# Side-chain changes in a minibinder for an Enterococcus DUF3958 protein

The target is a DUF3958 family protein from Enterococcus.

Target sequence: MENREEHINKKLSQLTADQEMNRKQRWRLEELERDCQRLSMQHEAFLSEIIQTTQDKKSIHYFSEMEEEIVHLHKRNFSDLEDKKESLQAEAKELIHSENALLQERKDNQLLE

Starting binder: MSIEESAKFLKIYFFAKQLFLEFYKIDGDPTHESPEELLEWYEEFVDDDDDEDDDDIEIFFEAFKEFYEAFIK

Here is the predicted structure of the unmutated complex.
Amino acid sequence: MENREEHINKKLSQLTADQEMNRKQRWRLEELERDCQRLSMQHEAFLSEIIQTTQDKKSIHYFSEMEEEIVHLHKRNFSDLEDKKESLQAEAKELIHSENALLQERKDNQLLE
Amino acid sequence: MSIEESAKFLKIYFFAKQLFLEFYKIDGDPTHESPEELLEWYEEFVDDDDDEDDDDIEIFFEAFKEFYEAFIK
Repeated sequence: MENREEHINKKLSQLTADQEMNRKQRWRLEELERDCQRLSMQHEAFLSEIIQTTQDKKSIHYFSEMEEEIVHLHKRNFSDLEDKKESLQAEAKELIHSENALLQERKDNQLLE
Repeated sequence: MSIEESAKFLKIYFFAKQLFLEFYKIDGDPTHESPEELLEWYEEFVDDDDDEDDDDIEIFFEAFKEFYEAFIK
């Protein structure tokens, strides 16, 4: 079937593809994080503008209650972003360790042959 | 709901509410805005690269209507 070096090289090729995918996912996550931060700032600015625009205490109270769900959504988004960021960073480190192990295995195999 | 779906909802939601507030500051009563006029503003907001979804348009109109009912009534 395959010799050992061919097998190792196939694994290295797949690992390279996995590392590329991980980098793209981390880039996309950073873009999404910037969007969520911008949206959170817009929410705070909007609430400030509502308070400045209306003097009616009933309207202010109603908006405060309505906006509680929006605050929860922002908090959930940032929590999920942190979880996904940690997962992708852990994956990146695992892929580097796997790459180093395969490179050492190939070097050891070449010395035996 | 994914983070991407949630962020899209928030973008549309805030656009609708910000648009309402701008009309309120100008006219004092945004009930004079027709659905056709509101749709024109929404369509200018939507990126040309994005496909319009009936659900996205519904989020816009529901957010505008919700804010109108809360603010006027």

All structures and effects described here come from computation, and none from experiment.

## 1. Phe14Leu and Ala70Val

For binding to the target, Phe14Leu with Ala70Val is predicted to be beneficial. In the binder's first helix, Phe14 lies against target Leu39, His43 and Ile70, whereas the smaller leucine meets Gln42, His43 and Phe46. In its third helix, Val70 keeps alanine's contact with target Tyr62 and trades Phe63 for Met66.

Better nonpolar fit may outweigh the loss of binder Lys11's salt bridge to target Asp35, though neither mutation can be credited alone. This mutant becomes the template, the best design so far, on which further mutations are made.

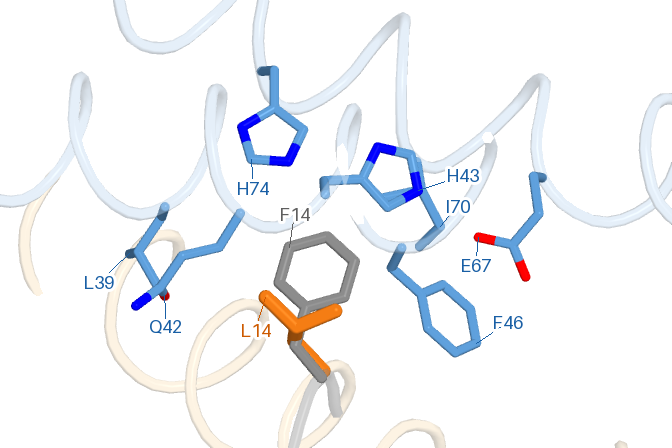
Phe14Leu near target Leu39, Gln42, His43 and Phe46, with the old side chain gray, the new one orange and target residues blue. Each close-up shows one of several predicted models, with close polar atoms joined by dashes; the text follows the consensus of the predictions, so the two can differ.

## 2. Leu10Lys

Taken alone, Leu10Lys is predicted to bind far less tightly than the template. Leu10, in the first helix, rests against target Ile70, Leu73 and His74. With lysine there, the binder cannot be placed reliably. Burying a charge in this largely nonpolar patch probably costs too much, and the template keeps leucine.

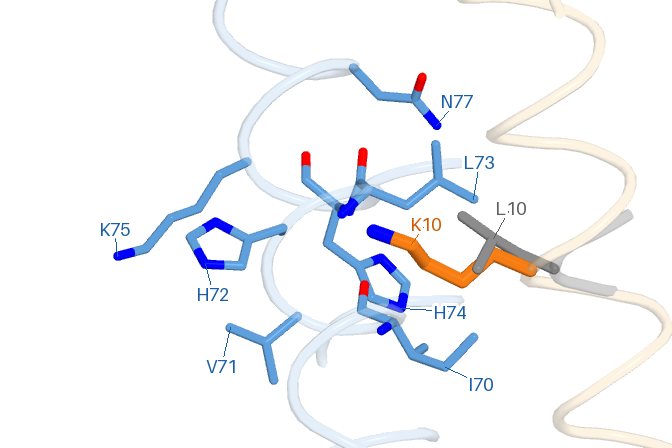
Leu10Lys overlaid on the template's pose, near target Ile70, Leu73 and His74.

## 3. Phe9Tyr and Leu10His

With Phe9Tyr and Leu10His, the binder is expected to hold the target much more loosely. Both original residues touch target Ile70 and Leu73, and both replacements add polarity. No dependable complex emerges. The previous mutant makes position 10 the likelier cause, but the pair is not separated here. Neither mutation is kept.

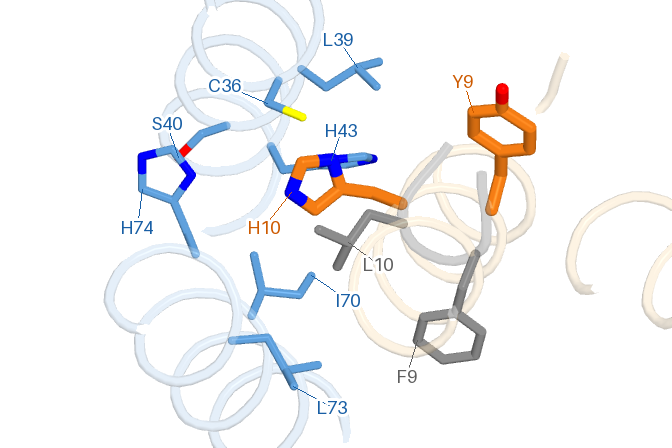
Leu10His and Phe9Tyr near target Leu39, Ile70, Leu73 and His74.

## 4. Phe67Met

For Phe67Met, predicted affinity goes up. Phe67, in the third helix, contacts target Phe46, Ile50, Phe63 and Met66. Methionine retains only the phenylalanines, while binder Phe71 regains a contact with target Thr54. A flexible chain may settle against this aromatic surface more easily than a rigid ring, even though it touches less. This mutant is the new template.

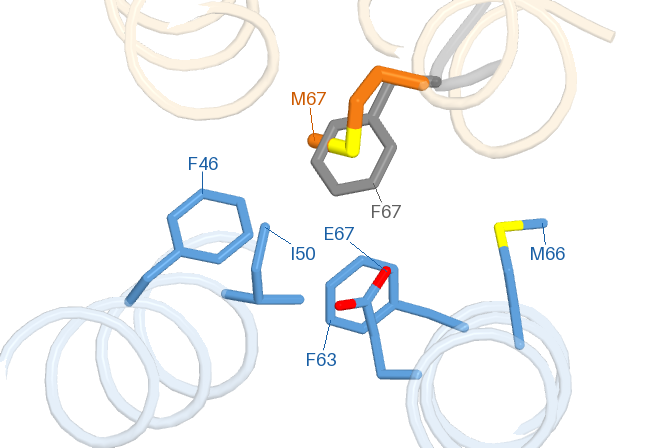
Phe67Met near target Phe46, Ile50, Phe63 and Met66.

## 5. Ile3Leu, Glu4Leu and Leu14Ala

Together, Ile3Leu, Glu4Leu and Leu14Ala are predicted to be very harmful to binding. In the template, Ile3 sits against target Leu32, Asp80 and Leu81, Glu4 against Leu32, and Leu14 against Gln42, His43 and Phe46. The mutant's position on the target is uncertain. Reshaping the start of the helix while trimming its middle may remove too much support, so the template stays.

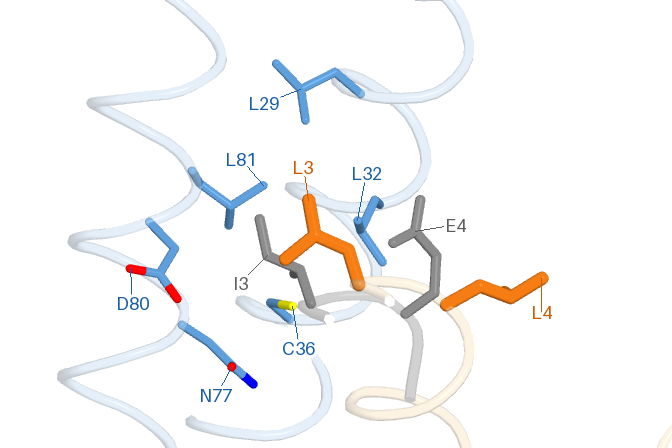
Ile3Leu and Glu4Leu overlaid on the template's pose, near target Leu32, Asp80 and Leu81.

## 6. Leu10Gly and Gln18Lys

The Leu10Gly, Gln18Lys mutant is modelled as binding far less tightly than the template. Glycine gives up leucine's contacts with target Ile70, Leu73 and His74 and only grazes Leu39. Binder Phe9 also loses target Leu73. Lys18 touches target Phe46 just as glutamine does, so suspicion falls on glycine, which leaves a gap and tends to destabilize helices. The template is unchanged.

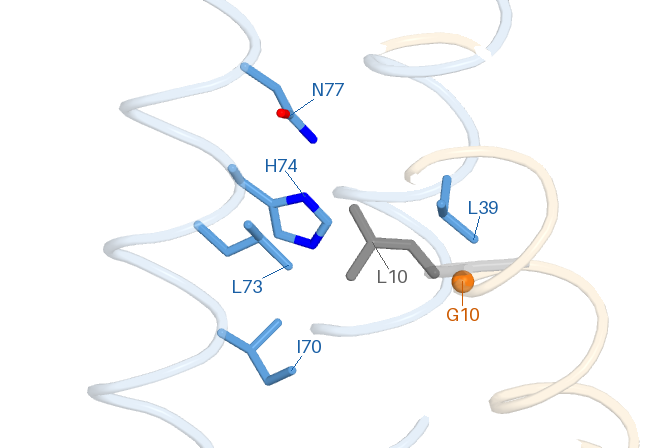
Leu10Gly near target Leu39, Ile70, Leu73 and His74.

## 7. Ile3Phe, Glu4Val and Glu66Trp

Combining Ile3Phe, Glu4Val and Glu66Trp is expected to loosen binding greatly. The template's Ile3 and Glu4 share target Leu32, and its Glu66 touches target Met66 near the like-charged Glu67. Tryptophan would remove that repulsion, yet no trustworthy arrangement is found. The added rings may crowd the interface, but blame cannot be assigned. All three mutations are dropped.

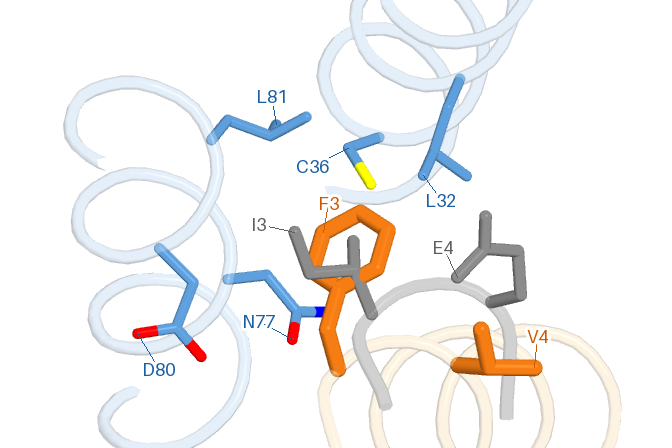
Ile3Phe and Glu4Val overlaid on the template's pose, near target Leu32, Asp80 and Leu81.

## 8. Glu4Val, Lys17Ala and Leu21Tyr

For Glu4Val with Lys17Ala and Leu21Tyr, predicted affinity falls sharply. Val4 hardly reaches target Leu32, and Ala17 keeps target Phe46 but loses lysine's salt bridge to Glu67. Tyr21 retains leucine's contacts with target Phe46 and Ile50, loses Glu49 and hydrogen-bonds to Thr53. Binder Leu10 also slips off target Ile70 and His74. The new hydrogen bond apparently cannot offset these losses, and the template stands.

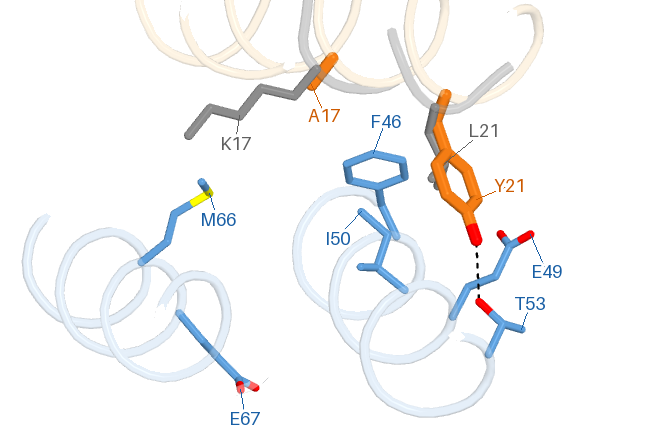
Leu21Tyr and Lys17Ala near target Phe46, Ile50, Thr53 and Glu67.

## 9. Tyr13Ile and Lys73Ser

For binding, Tyr13Ile with Lys73Ser is computed to be beneficial. Tyr13, in the first helix, hydrogen-bonds to target Glu67 and touches Ile70, whereas isoleucine leans on His43. At the binder's C-terminus, Lys73 has no lasting partner, but serine makes a backbone hydrogen bond with target Lys58. Binder Glu66 also ends up clear of target Glu67.

Either mutation could be responsible. This mutant becomes the template, and in it binder Lys17 hydrogen-bonds to target His43 rather than pairing with Glu67.

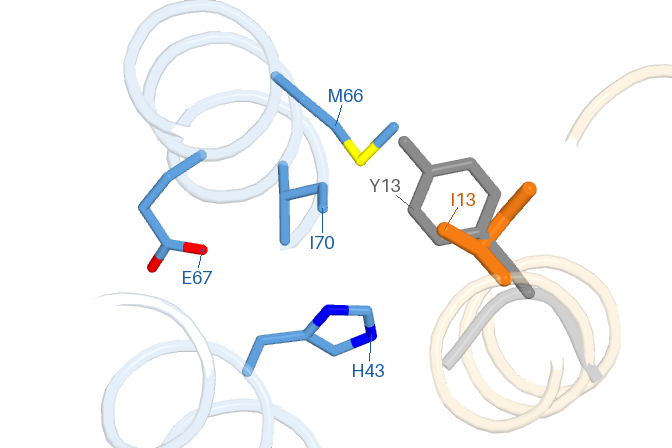
Tyr13Ile near target His43, Glu67 and Ile70.

## 10. Ile13Met and Val70His

The Ile13Met, Val70His mutant is predicted to bind less tightly than the template. Methionine only brushes target His43 and Met66, where isoleucine sits firmly on His43. His70 keeps valine's contact with target Tyr62 but adds polarity without a new partner. Compact nonpolar side chains may suit these sites better, and the template retains both.

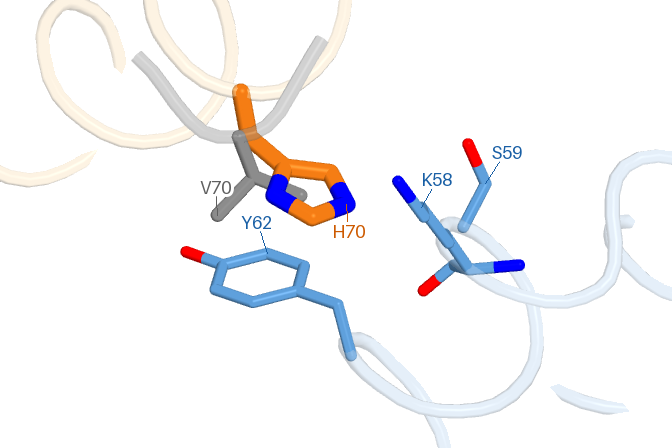
Val70His near target Lys58, Ser59 and Tyr62.

## 11. Glu4Leu, Lys17Leu and Gln18Lys

With Glu4Leu, Lys17Leu and Gln18Lys, the binder is expected to bind much more loosely. Leu4 still touches target Leu32, and Lys18 gains a firmer contact with target Phe46. Leu17 keeps target Phe63 and Met66 and trades Phe46 for Leu47, but cannot make lysine's hydrogen bond to His43. Binder Leu21 also loses target Thr53. The missing hydrogen bond is a plausible cause, and the mutant is set aside.

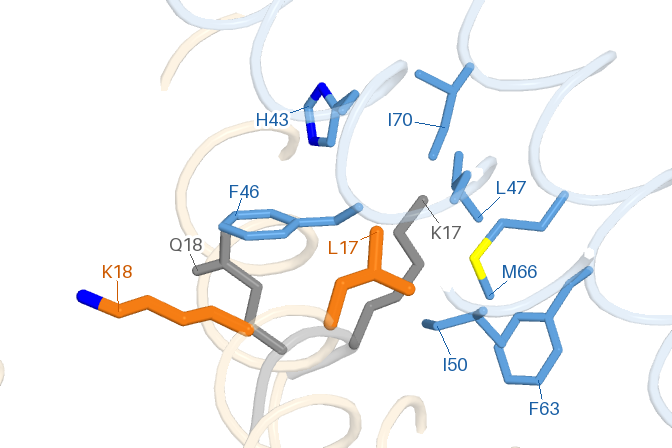
Lys17Leu and Gln18Lys near target His43, Phe46, Leu47 and Phe63.

## 12. Leu10Glu and Val70Leu

For Leu10Glu with Val70Leu, computed affinity drops steeply. The template's Leu10 lies against target Ile70 and Leu73, with a backbone hydrogen bond to His43, and its Val70 touches target Tyr62. The mutant has no reliable placement. A negative charge at position 10 seems as unwelcome as a positive one, although Leu70 may contribute. The template stays.

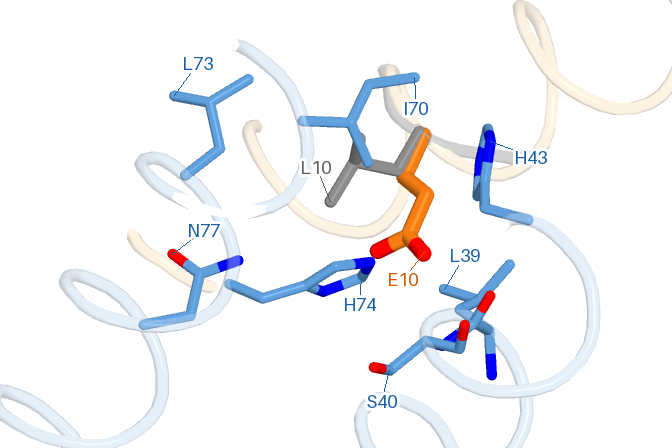
Leu10Glu overlaid on the template's pose, near target His43, Ile70 and Leu73.

## 13. Leu10Phe and Ser73Ile

The pair Leu10Phe and Ser73Ile is predicted to be very harmful to binding. It alters both the residue facing target Ile70 and Leu73 and the one bonded to target Lys58, and the resulting complex is too uncertain to read. Phenylalanine is nonpolar, so position 10 may demand leucine's shape as well as its hydrophobicity, though Ile73 could share the blame. Neither mutation is carried forward.

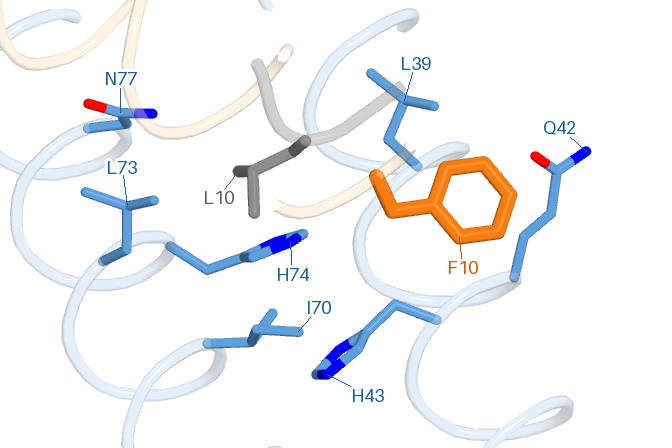
Leu10Phe near target Leu39, His43, Ile70 and Leu73.

## 14. Lys17Leu, Gln18Lys and Phe60Ile

The mutant carrying Lys17Leu, Gln18Lys and Phe60Ile is modelled as binding far less tightly than the template. Leu17 again gains target Leu47 and forfeits the hydrogen bond to His43, while Lys18 touches target Phe46. Binder position 60 makes no steady target contact with either residue, though it could affect the fold. The resemblance to mutant 11 points toward the shared mutations, and the template is retained.

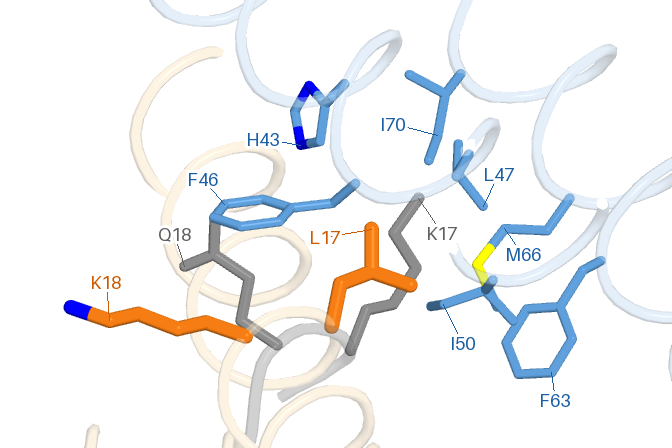
Lys17Leu and Gln18Lys beside target His43, Phe46, Leu47 and Met66.

## 15. Phe9Tyr, Tyr24Leu and Glu66Asp

With Phe9Tyr, Tyr24Leu and Glu66Asp, the binder is expected to bind about as well as the template. Tyr9 preserves the contact with target Leu73. Leu24 loses target Thr53 and Thr54, and the shorter Asp66 loses the hydrogen bond to target Tyr62. Those contacts may be dispensable, unless opposing effects cancel. Tolerance of Tyr9 also strengthens the case against His10 in mutant 3. The template does not change.

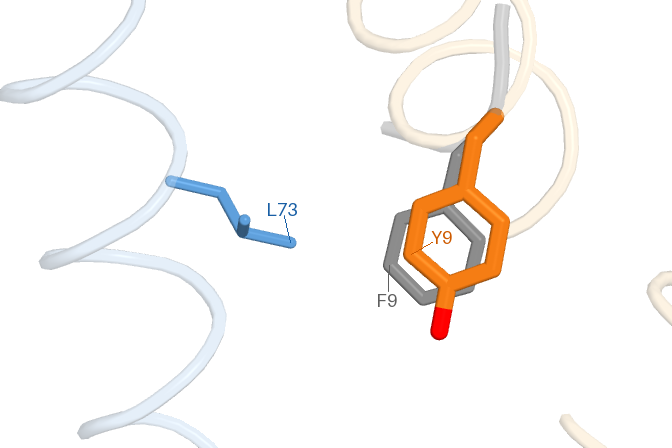
Phe9Tyr near target Leu73.

## 16. Ile3Val, Lys11Phe and Lys17Tyr

For Ile3Val with Lys11Phe and Lys17Tyr, predicted affinity is far lower. Valine shortens the side chain facing target Leu32 and Leu81, while rings replace the flexible lysines at target Leu39 and His43. No credible complex is obtained, so the individual effects stay unknown. The template keeps all three original residues.

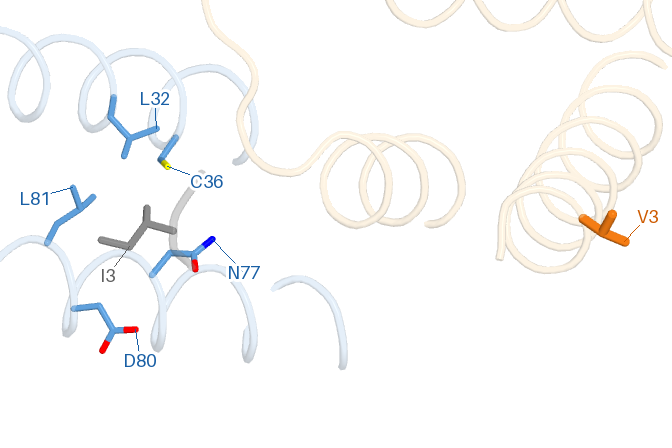
Ile3Val overlaid on the template's pose, near target Leu32, Asp80 and Leu81.

## 17. Gln18Lys, Tyr24Ile and Leu38Ala

For binding, the set Gln18Lys, Tyr24Ile and Leu38Ala is predicted to be beneficial. Lys18 skims target Phe46, as glutamine does, and also Gln42. Ile24 keeps target Thr53 but loses Thr54, and position 38, in the second helix, has no steady target contact before or after. Binder Phe71 gains target Asp56.

These small shifts do not clearly explain the gain. Lys18 is evidently tolerated here, which makes Leu17 the stronger suspect in mutants 11 and 14. This mutant becomes the template.

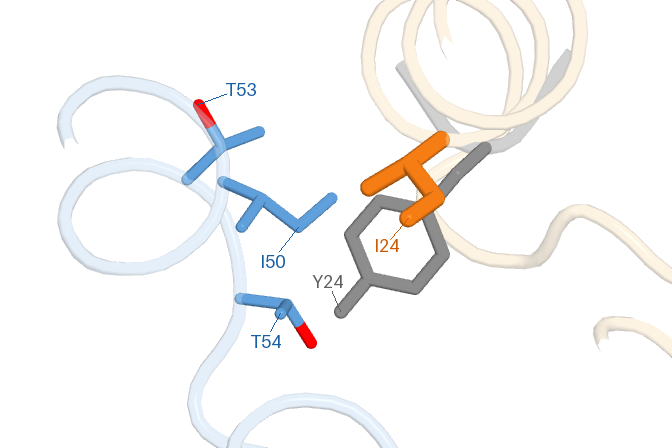
Tyr24Ile near target Ile50, Thr53 and Thr54.

## 18. Lys11Arg, Ile24Val and Glu66Arg

The Lys11Arg, Ile24Val, Glu66Arg mutant is computed to bind less tightly than the template. Arg11 keeps target Leu39, Val24 has only a faint hold on target Thr53 and Thr54, and Arg66 touches target Tyr62 without glutamate's hydrogen bond. Binder Lys17 gains a salt bridge to target Glu67 but loses Phe63. Mutant 15 tolerates similar losses at positions 24 and 66, so these alone are a doubtful explanation. The template stays.

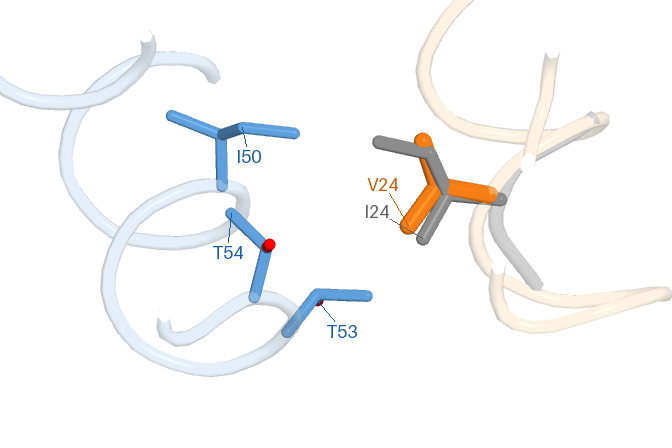
Ile24Val near target Ile50, Thr53 and Thr54.

## 19. Lys17Leu and Asp56Glu

With Lys17Leu and Asp56Glu, the binder is expected to bind more loosely. Leu17 gains target Leu47 and Ile50 but loses Phe46 and His43, including the hydrogen bond. Binder Ile13 loses target His43 too. Since binder position 56 has no steady target contact in either form, position 17 is the likelier cause: extra nonpolar contact seems not to replace lysine's polar tip. The template is kept.

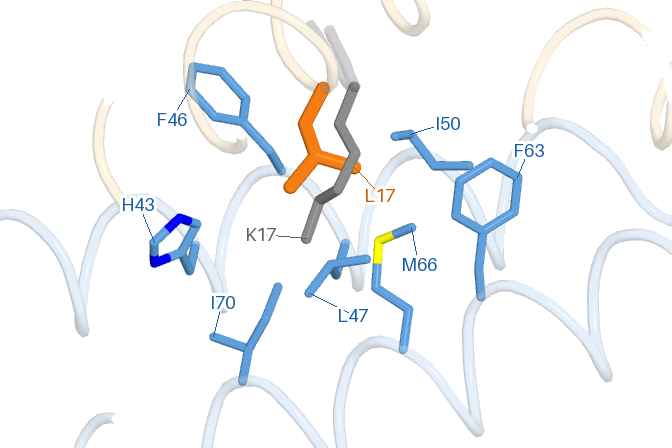
Lys17Leu near target His43, Phe46, Leu47 and Ile50.

## What the predictions favor

The best design is mutant 17, predicted to bind far better than the starting binder and with a confidently modelled interface. It carries Tyr13Ile, Phe14Leu, Gln18Lys, Tyr24Ile, Leu38Ala, Phe67Met, Ala70Val and Lys73Ser.

Final sequence: MSIEESAKFLKIILFAKKLFLEFIKIDGDPTHESPEEALEWYEEFVDDDDDEDDDDIEIFFEAFKEMYEVFIS

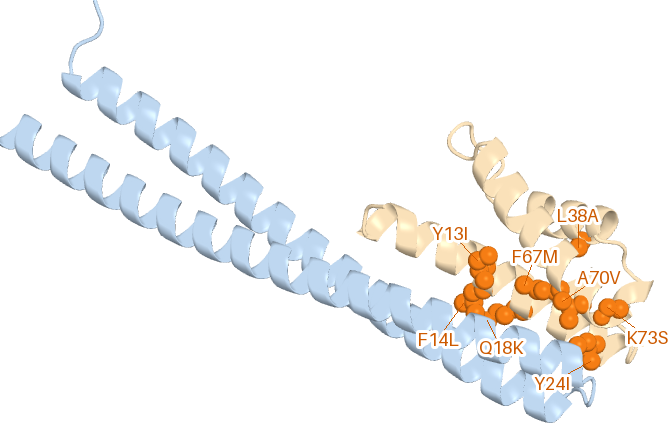
The final complex, with the target pale blue, the binder pale orange and side chains that differ from the start as orange spheres.

The binder's first helix carries most of the interface. The predictions most clearly favor leucine at position 10, against target Leu39, Ile70 and Leu73. They also favor Lys17, whose chain lies along target Phe46, Phe63 and Met66 while it hydrogen-bonds to His43. Ile3, against target Leu32 and Leu81, and Glu4 beside it are best retained, although they change only alongside other mutations.

Elsewhere, medium-sized nonpolar residues fare well: Ile13 and Leu14 at target His43, Leu21 at Phe46 and Ile50, Ile24 at Thr53, and the third helix's Met67 and Val70 around Tyr62 and Phe63. Of these, only Met67 is tested alone. Polar support comes from binder Ser6, Lys25 and Ser73, paired with target Asn77, Glu49 and Lys58 respectively.

The predictions argue against charge, glycine or rings at binder position 10, against giving up Lys17, and against assuming that a larger side chain or more contacts will tighten binding.